Side chains at an antibody interface with a DUF3601 domain protein

The target was a DUF3601 domain-containing protein from an unclassified Mesorhizobium: MRIRNSGLKKVYDVYAIAVHTREDWVFKDRVIFYIAEEGQVGLSVEKLSEVEIIDNEIGQDFRFQFMRDGSGFMILSGHFTDTDHLARLMDLDHQTLIAFEAARAMHASRKKR

The starting binder was an antibody Fv: VH: EVQLVESGGGLVQPGGSLRLSCAASGFDVEFYGMSWVRQAPGKGLEWVSVIATSGSIYYADSVKGRFTISRHNSKNTLYLQMNSLRAEDTAVYYCARGYYFYLVWGQGTTVTVSS VL: DIVMTQSPSFLSASVGDRVTITCRASQGIDDYLAWYQQKPGKAPKLLIYAADTLLSGVPSRFSGSGSGTEFTLTISSLQPEDFATYYCQQYYSAPPVTFGQGTKLEIK

Predicted structure:
Amino acid sequence: MRIRNSGLKKVYDVYAIAVHTREDWVFKDRVIFYIAEEGQVGLSVEKLSEVEIIDNEIGQDFRFQFMRDGSGFMILSGHFTDTDHLARLMDLDHQTLIAFEAARAMHASRKKR
Amino acid sequence: EVQLVESGGGLVQPGGSLRLSCAASGFDVEFYGMSWVRQAPGKGLEWVSVIATSGSIYYADSVKGRFTISRHNSKNTLYLQMNSLRAEDTAVYYCARGYYFYLVWGQGTTVTVSS
Amino acid sequence: DIVMTQSPSFLSASVGDRVTITCRASQGIDDYLAWYQQKPGKAPKLLIYAADTLLSGVPSRFSGSGSGTEFTLTISSLQPEDFATYYCQQYYSAPPVTFGQGTKLEIK
């Protein structure tokens, strides 16, 4: 799955989608994308209201998982085993980050061919 | 552009209180580990506190029981409530994005604890 | 806590020189080491994480090496803008993270 930022026109690969489903959710965007940006360490976050979905195919390795607090669900790339794995990456856990950056480098190399 | 801007520093007497704010732009604080790091005048860097992505909170021993880190996700702001201030708390206080190491730093806000 | 010791504490060098700063950990930290640059009156800036991984946008004259207890930051050809204080930081036993005492680099 790939998205384009409306202002920057950059294309990003999506590694996770968070969907907030509770009716008492007070923030504007219910759908959050975790994306890899060239030159950035780890992942960043984009909001549905600020992007265009340009490739809506979700890879067969993606997994569904409910959020632990019951606020919604996530659709995770097969790189991640669970939401705690993603959280460790967002905190820049050393082993988690090194593995992710290696996987990202392999993916980028294949796309450049 | 990703930015952090601290505010709320100033001169305070020993035993006083101060609340520091760190306004984030270009990213949402709720999705990252966020930290406070301080630097006494002419000295090196000292970690103060962190709030993890999970919401877990940790403090340096020198500030535990006196300082409280928090964040307000809808305001995109990190806070440090400092109570029972001491002369040795005099420093520039930086907020930073990161739990283990710090990718983005604010400009710092100065806290002076003096009679 | 893991104590980080930098050497030298002060270093004076000329533009074009190769500069090496050493950081020693009080116990093994594998490659869990970051390097920061701090200019007077400014916040620190991350240069390197994981001992040798250079951030995007950091000049290629900066490099890091080391593992275990001994680490080096190298500037291959010193530039006038490299006048700063440099800090190493461990994140192996975190929290707390700990910083070295700093190395002040002065340009002749």
């Amino acid at each position: 799955m790939r998205i384009r930022n409306s202002g920057l026109k950059k294309v990003y690969d999506v590694y996770a989608i968070a969907v907030h489903t509770r009716e008492d959710w007070v923030f504007k965007d219910r759908v959050i994308f975790y994306i890899a940006e060239e030159g950035q360490v780890g992942l960043s976050v984009e909001k549905l209201s600020e992007v265009e979905i340009i490739d809506n195919e979700i890879g067969q390795d993606f997994r569904f998982q409910f959020m632990r607090d019951g606020s919604g669900f996530m659709i995770l790339s097969g790189h991640f085993t669970d939401t705690d794995h993603l959280a460790r990456l967002m905190d820049l856990d050393h082993q988690t980050l090194i593995a992710f950056e290696a996987a990202r480098a392999m993916h980028a190399s294949r796309k450049k061919r | 552009e990703v930015q952090l801007v601290e505010s709320g520093g100033g001169l305070v007497q020993p035993g006083g209180s101060l609340r520091l704010s760190c306004a984030a732009s270009g990213f949402d604080v709720e999705f990252y580990g966020m930290s406070w790091v301080r630097q006494a005048p002419g000295k090196g860097l000292e970690w103060v506190s962190v709030i993890a992505t999970s919401g877990s909170i940790y403090y340096a021993d020198s500030v535990k029981g006196r300082f409280t880190i928090s964040r307000h996700n809808s305001k995109n702001t990190l806070y440090l409530q400092m109570n029972s201030l001491r002369a040795e708390d005099t420093a520039v206080y930086y907020c930073a994005r990161g739990y283990y190491f710090y990718l983005v730093w604010g400009q710092g806000t100065t806290v002076t604890v003096s009679s | 806590d893991i104590v980080m010791t930098q050497s030298p504490s002060f270093l004076s060098a000329s533009v074009g020189d190769r500069v090496t700063i050493t950081c020693r950990a009080s116990q093994g930290i594998d490659d869990y080491l970051a390097w920061y640059q701090q200019k007077p009156g400014k916040a620190p800036k991350l240069l390197i994480y994981a001992a040798d991984t250079l951030l995007s946008g950091v000049p290629s004259r900066f490099s890091g090496s080391g593992s275990g207890t001994e680490f080096t930051l190298t500037i291959s050809s010193l530039q006038p803008e490299d006048f700063a204080t440099y800090y190493c930081q461990q994140y192996y036993s975190a929290p707390p993270v700990t910083f070295g005492q700093g190395t002040k680099l002065e340009i002749k």

Numbering runs sequentially along each chain, and antibody residues are labelled heavy or light. Every structure here was modelled, and every effect on binding was a computational judgment of that model, never a measurement.

The site combined target strand residues, including I32, Y34 and V45, with a largely helical stretch from A87 to E101. The heavy chain covered the strands and gathered around target M90, D91 and L92, while the light chain met H94 and L97. Each mutant was built from the incumbent, the best design so far, and compared with it.

The first mutant combined heavy Y32I with light D31E. The tyrosine had rested against target M90, and the aspartate had hydrogen-bonded to target H94. According to the prediction, this mutant bound far worse than the starting design. It could not be placed reliably on the target, so neither the lost ring nor the longer acid could be singled out.

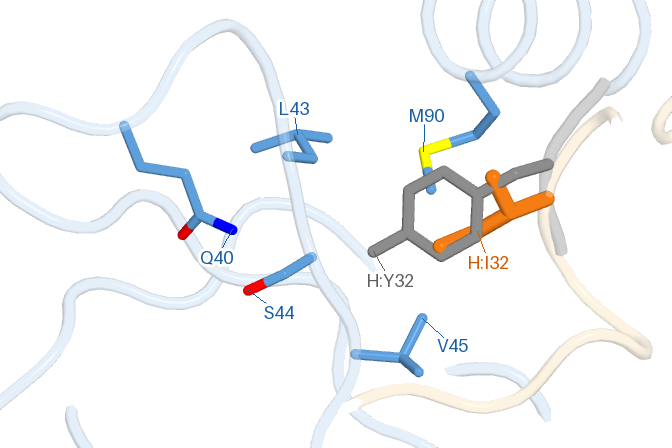
Heavy Y32I near target L43, S44 and M90, with the old side chain gray, the new one orange and target residues blue. In every panel, a dashed line is a polar contact in that particular model; the discussion ignores those that don't recur across predictions.

Heavy Y32W changed the same M90 contact, alongside heavy R97T at a position with no lasting target contact. Introducing the pair gave a predicted decline in binding. Tryptophan kept M90 and also reached target L43 and S44, while the threonine stayed clear. The larger ring may have fitted poorly, or the arginine may have supported its own loop.

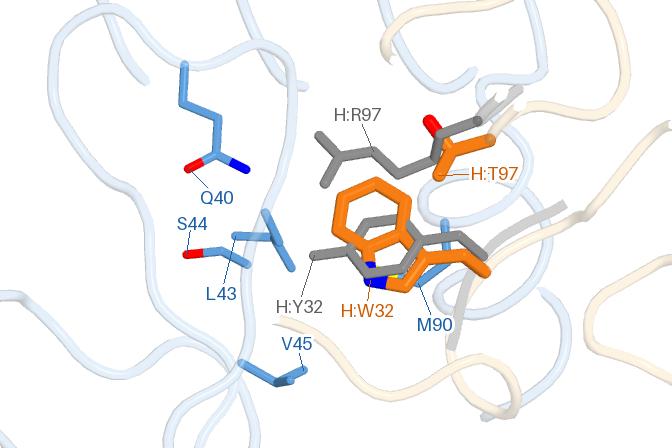
Heavy Y32W and R97T, with target L43, S44 and M90.

Next came heavy Y100W and L103Y in CDR-H3. The tyrosine had lain along target D91, L92 and D93, and the leucine against V41 and L92. Benchmarked against the incumbent, the mutant ranked lower for predicted binding. Tryptophan lost D91. The new tyrosine touched target Q40 and V41 and hydrogen-bonded to the G39 backbone, but left L92. That polar bond perhaps failed to repay the lost packing.

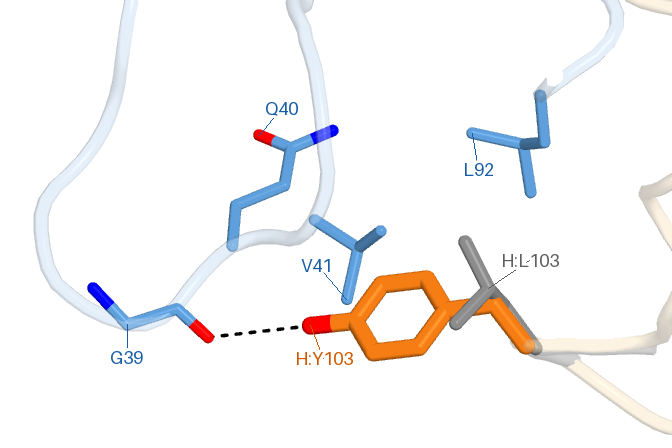
Heavy L103Y with target G39, Q40, V41 and L92.

Heavy F31Y was paired with heavy T53M. The phenylalanine had covered target I32, Y34 and V45; the threonine had touched M90 and D91, hydrogen-bonding to D91 through both side chain and backbone. The prediction had this mutant binding about as well as the incumbent, which stayed. Tyrosine kept the ring's partners. Methionine gave up the side-chain bond but reached target Y34 and A87, so gains and losses may have cancelled.

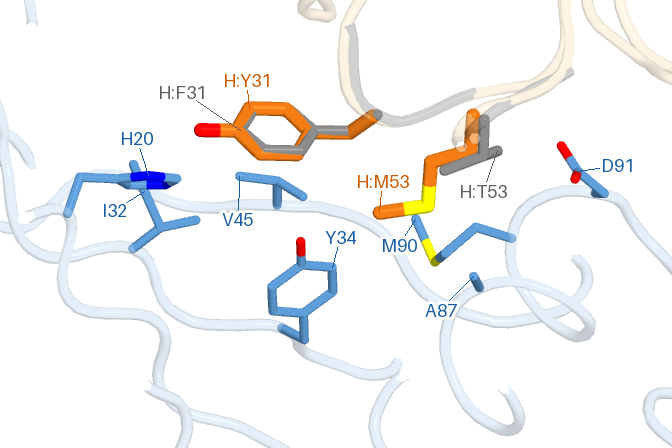
Heavy F31Y and T53M with target I32, Y34, V45, A87, M90 and D91.

Heavy S54T and light P95T replaced residues that made no consistent target contact. Introducing them brought no real shift in predicted binding. Heavy T54 only grazed target A87 and light T95 remained uninvolved, as suits peripheral positions.

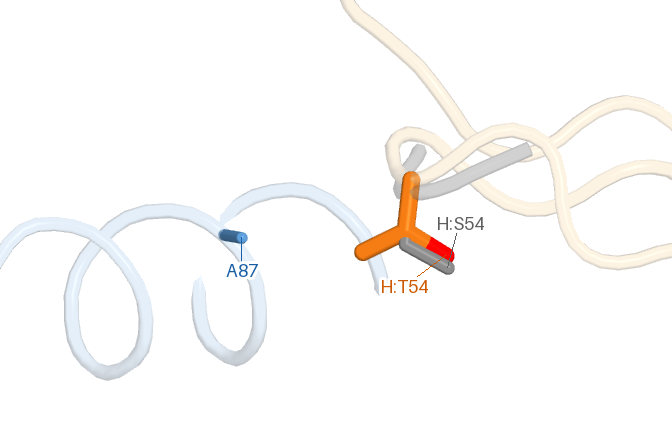
Heavy S54T beside target A87.

Heavy F31Y was then combined with heavy Y32F, adding a hydroxyl to the ring over target I32, Y34 and V45 and removing one from the ring on M90. Against the incumbent, this mutant ranked higher for predicted binding, and both mutations were carried forward. Heavy Y31 kept the packing and added a hydrogen bond to target H20, heavy F32 held M90, and heavy E30 gained contact with target W25. Plausibly the hydroxyl now had a polar partner while a plain ring suited the nonpolar methionine, though neither mutation was tested alone.

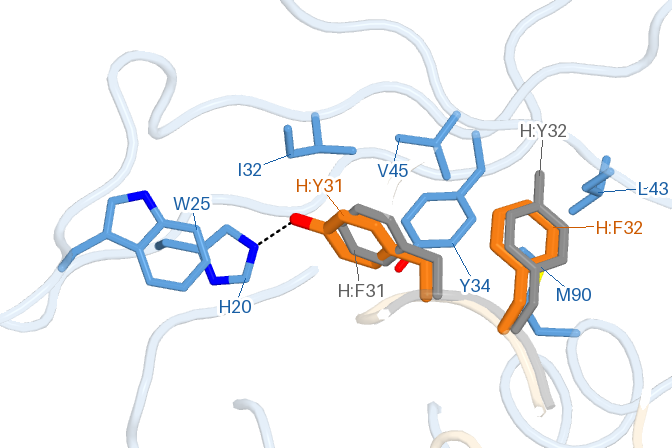
Heavy F31Y and Y32F with target H20, W25, I32, Y34, V45 and M90.

Light Y91R replaced a tyrosine that both leaned on target H94 and hydrogen-bonded to it. According to the prediction, the mutant bound far worse than the incumbent. No trustworthy bound arrangement emerged. A flexible, positive arginine probably could not supply the flat face and hydroxyl that tyrosine had offered the histidine.

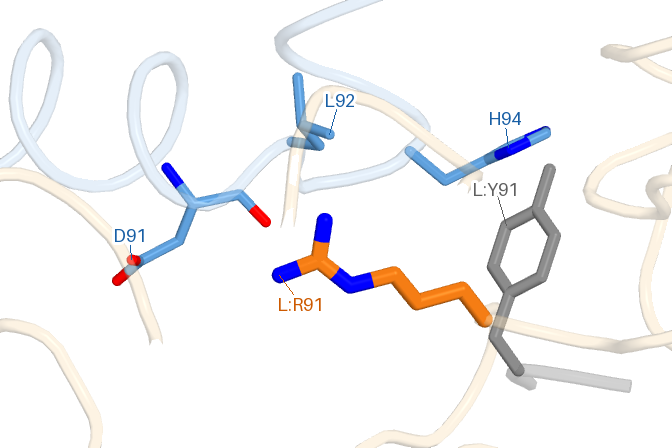
Light Y91R laid onto the incumbent's pose, with target D91, L92 and H94.

Light A50E came with light L55V. The alanine had just brushed target H94 and I98, and the leucine had no persistent contact. Introducing both produced a steep predicted decline in binding. Glutamate pressed against H94 and I98, and valine remained out of contact. Light Y91 lost its hydrogen bond to H94, and heavy T53 shifted its packing from target D91 to A87. Crowding at light 50 was a likely cause, although the valine could have contributed.

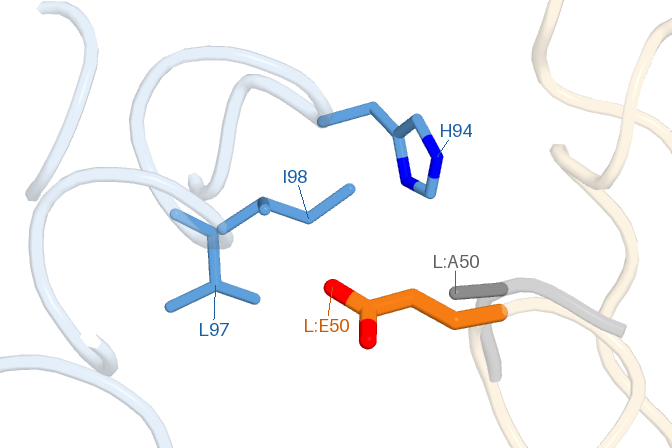
Light A50E with target H94, L97 and I98.

Heavy S56T added a methyl group to a residue lying away from the target. The mutant ranked about level with the incumbent for predicted binding and was set aside. Threonine found no partner either, and heavy E30 lost target W25 at no apparent cost.

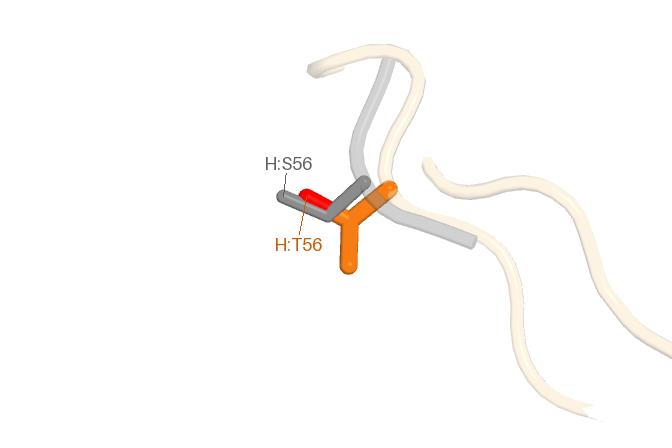
Heavy S56T, with no target residue close enough to be drawn.

Heavy Y31I and light Y32P replaced two rings, the former engaging target H20, I32, Y34 and V45, the latter H94. The prediction had this mutant binding far worse than the incumbent. Isoleucine lost H20 and I32, and heavy T53 lost its packing against target M90 and D91. Proline still touched H94 but may have distorted its loop, so either mutation could have been responsible.

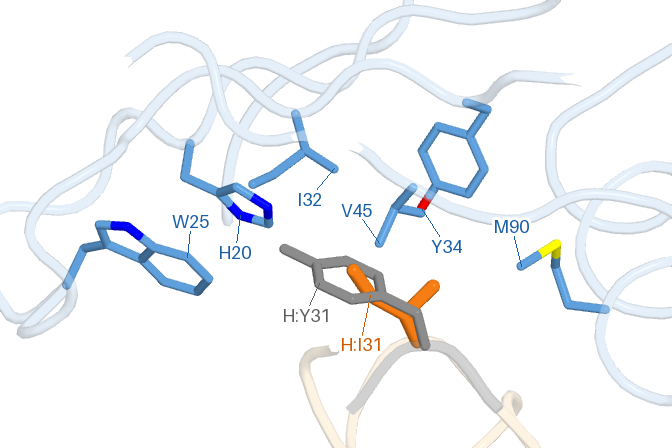
Heavy Y31I with target H20, I32, Y34 and V45.

Light A50F, on its own, enlarged the alanine that skimmed target H94 and I98. Introducing it caused a large drop in predicted binding. Phenylalanine contacted H94, L97 and I98, but heavy F101 and light Y49 both lost L97. The ring apparently displaced useful neighbours. Since a charged and a nonpolar replacement had both fared badly, size was the simplest explanation.

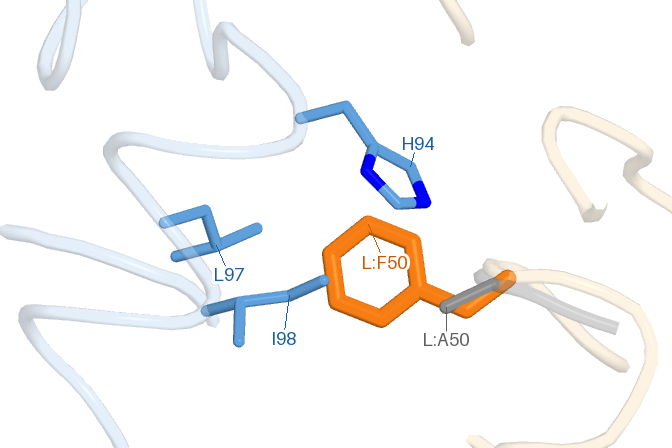
Light A50F with target H94, L97 and I98.

Light T53R lengthened a CDR-L2 residue that had no regular contact with the target. Benchmarked against the incumbent, it ranked higher for predicted binding and took its place. Arginine lay against target I98 and formed a salt bridge with E101, which light Y49 now also touched and hydrogen-bonded. Its long stem and positive tip seemed well matched to a nonpolar residue beside an acid. The gain came despite lost heavy-chain contacts with target H20, W25 and F27.

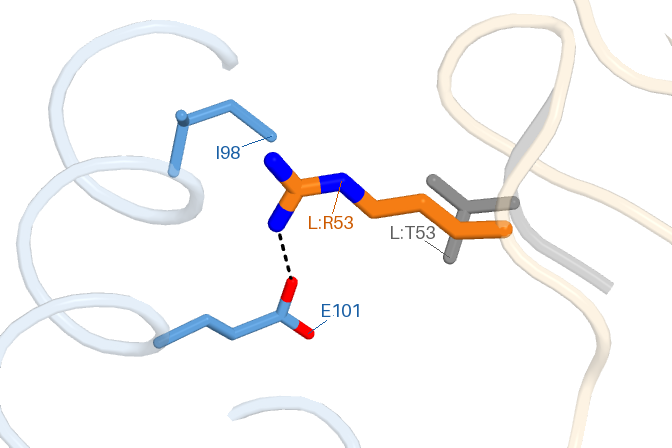
Light T53R with target I98 and E101.

Light Y32A and S56V changed residues touching target H94 and G39, respectively. According to the prediction, the mutant bound much like the incumbent, which was retained. Both replacements kept those partners. Elsewhere, light Y91 lost its hydrogen bond to H94, while heavy Y31 and Y100 gained bonds to target H20 and D93. The ring at light 32 therefore looked dispensable, at least in this combination.

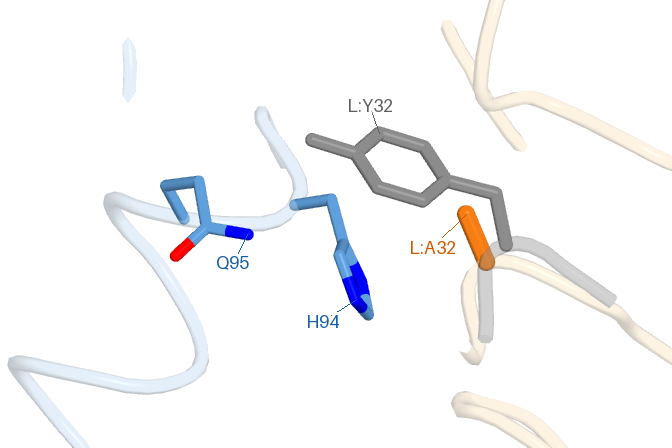
Light Y32A with target H94 and Q95.

Heavy Y31F and light R53T restored two starting residues. The tyrosine had been touching target I32, Y34 and V45, and the arginine I98 and E101. Introducing these reversions lowered predicted binding. Phenylalanine missed Y34, threonine made no stable contact, and light Y49 lost E101. This agreed with the arginine's earlier benefit but left the hydroxyl's value unresolved.

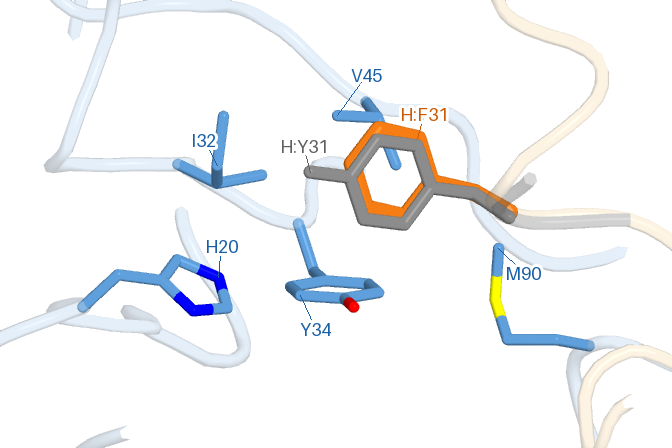
Heavy Y31F with target I32, Y34 and V45.

Heavy T53M was tried alone, replacing the threonine that touched target M90 and hydrogen-bonded to D91. It ranked below the incumbent for predicted binding. Methionine contacted A87 and M90 and kept the backbone bond, but left the side-chain bond to D91 unreplaced, a likely cost. Unlike in the earlier, neutral pairing, it did not reach target Y34.

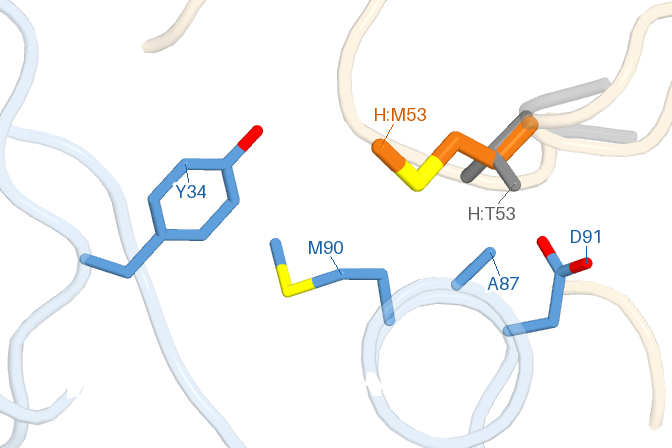
Heavy T53M with target Y34, A87, M90 and D91.

Heavy T53Y and Y99R changed that same threonine and a tyrosine resting against target D91. According to the prediction, this mutant bound better than the incumbent, and both mutations were kept. Heavy Y53 contacted target A87 and M90, retained the backbone bond to D91 and hydrogen-bonded to Y34. Heavy R99 formed a salt bridge with D91, although heavy G33 lost its backbone bond there. Threonine's side-chain bond was again gone, but this time new polar interactions may have compensated. The credit belonged to the pair.

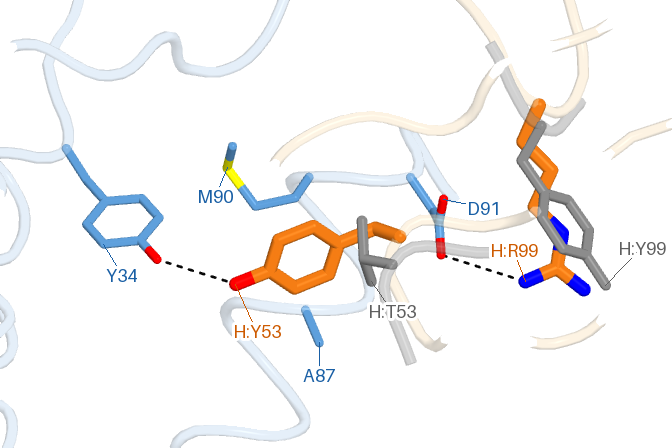
Heavy T53Y and Y99R with target Y34, A87, M90 and D91.

That mutant was the best overall, carrying heavy F31Y, Y32F, T53Y and Y99R and light T53R. Its interface was modelled with confidence, and it was predicted to bind far better than the start.

Its sequence was: VH: EVQLVESGGGLVQPGGSLRLSCAASGFDVEYFGMSWVRQAPGKGLEWVSVIAYSGSIYYADSVKGRFTISRHNSKNTLYLQMNSLRAEDTAVYYCARGRYFYLVWGQGTTVTVSS VL: DIVMTQSPSFLSASVGDRVTITCRASQGIDDYLAWYQQKPGKAPKLLIYAADRLLSGVPSRFSGSGSGTEFTLTISSLQPEDFATYYCQQYYSAPPVTFGQGTKLEIK

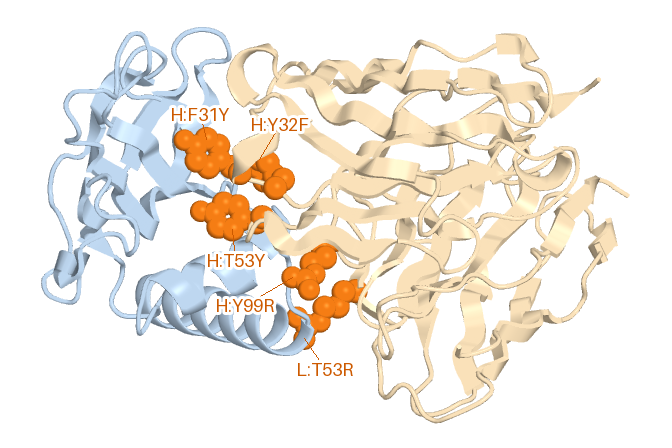
The whole final complex, with the target pale blue, the binder pale orange and side chains that differ from the start as orange spheres.

The predictions favored complementary charges: arginine at light 53 for target E101 and, together with heavy Y53, arginine at heavy 99 for D91. Heavy D28 kept its salt bridge with target K47. They favored aromatic rings at heavy 31 over target I32 and V45, at heavy 32 against M90, at heavy 53 beside Y34, and at light 91 against H94. Heavy Y100, F101 and L103 surrounded target L92, and light Y49 covered V41 and L97.

The predictions argued against enlarging light A50, putting arginine at light 91, or removing the side-chain bond from heavy 53 to target D91 without a polar substitute. Less certainly, since these came in pairs, they disfavored isoleucine at heavy 31 or 32, proline at light 32, and bulkier residues at heavy 32, 100 and 103.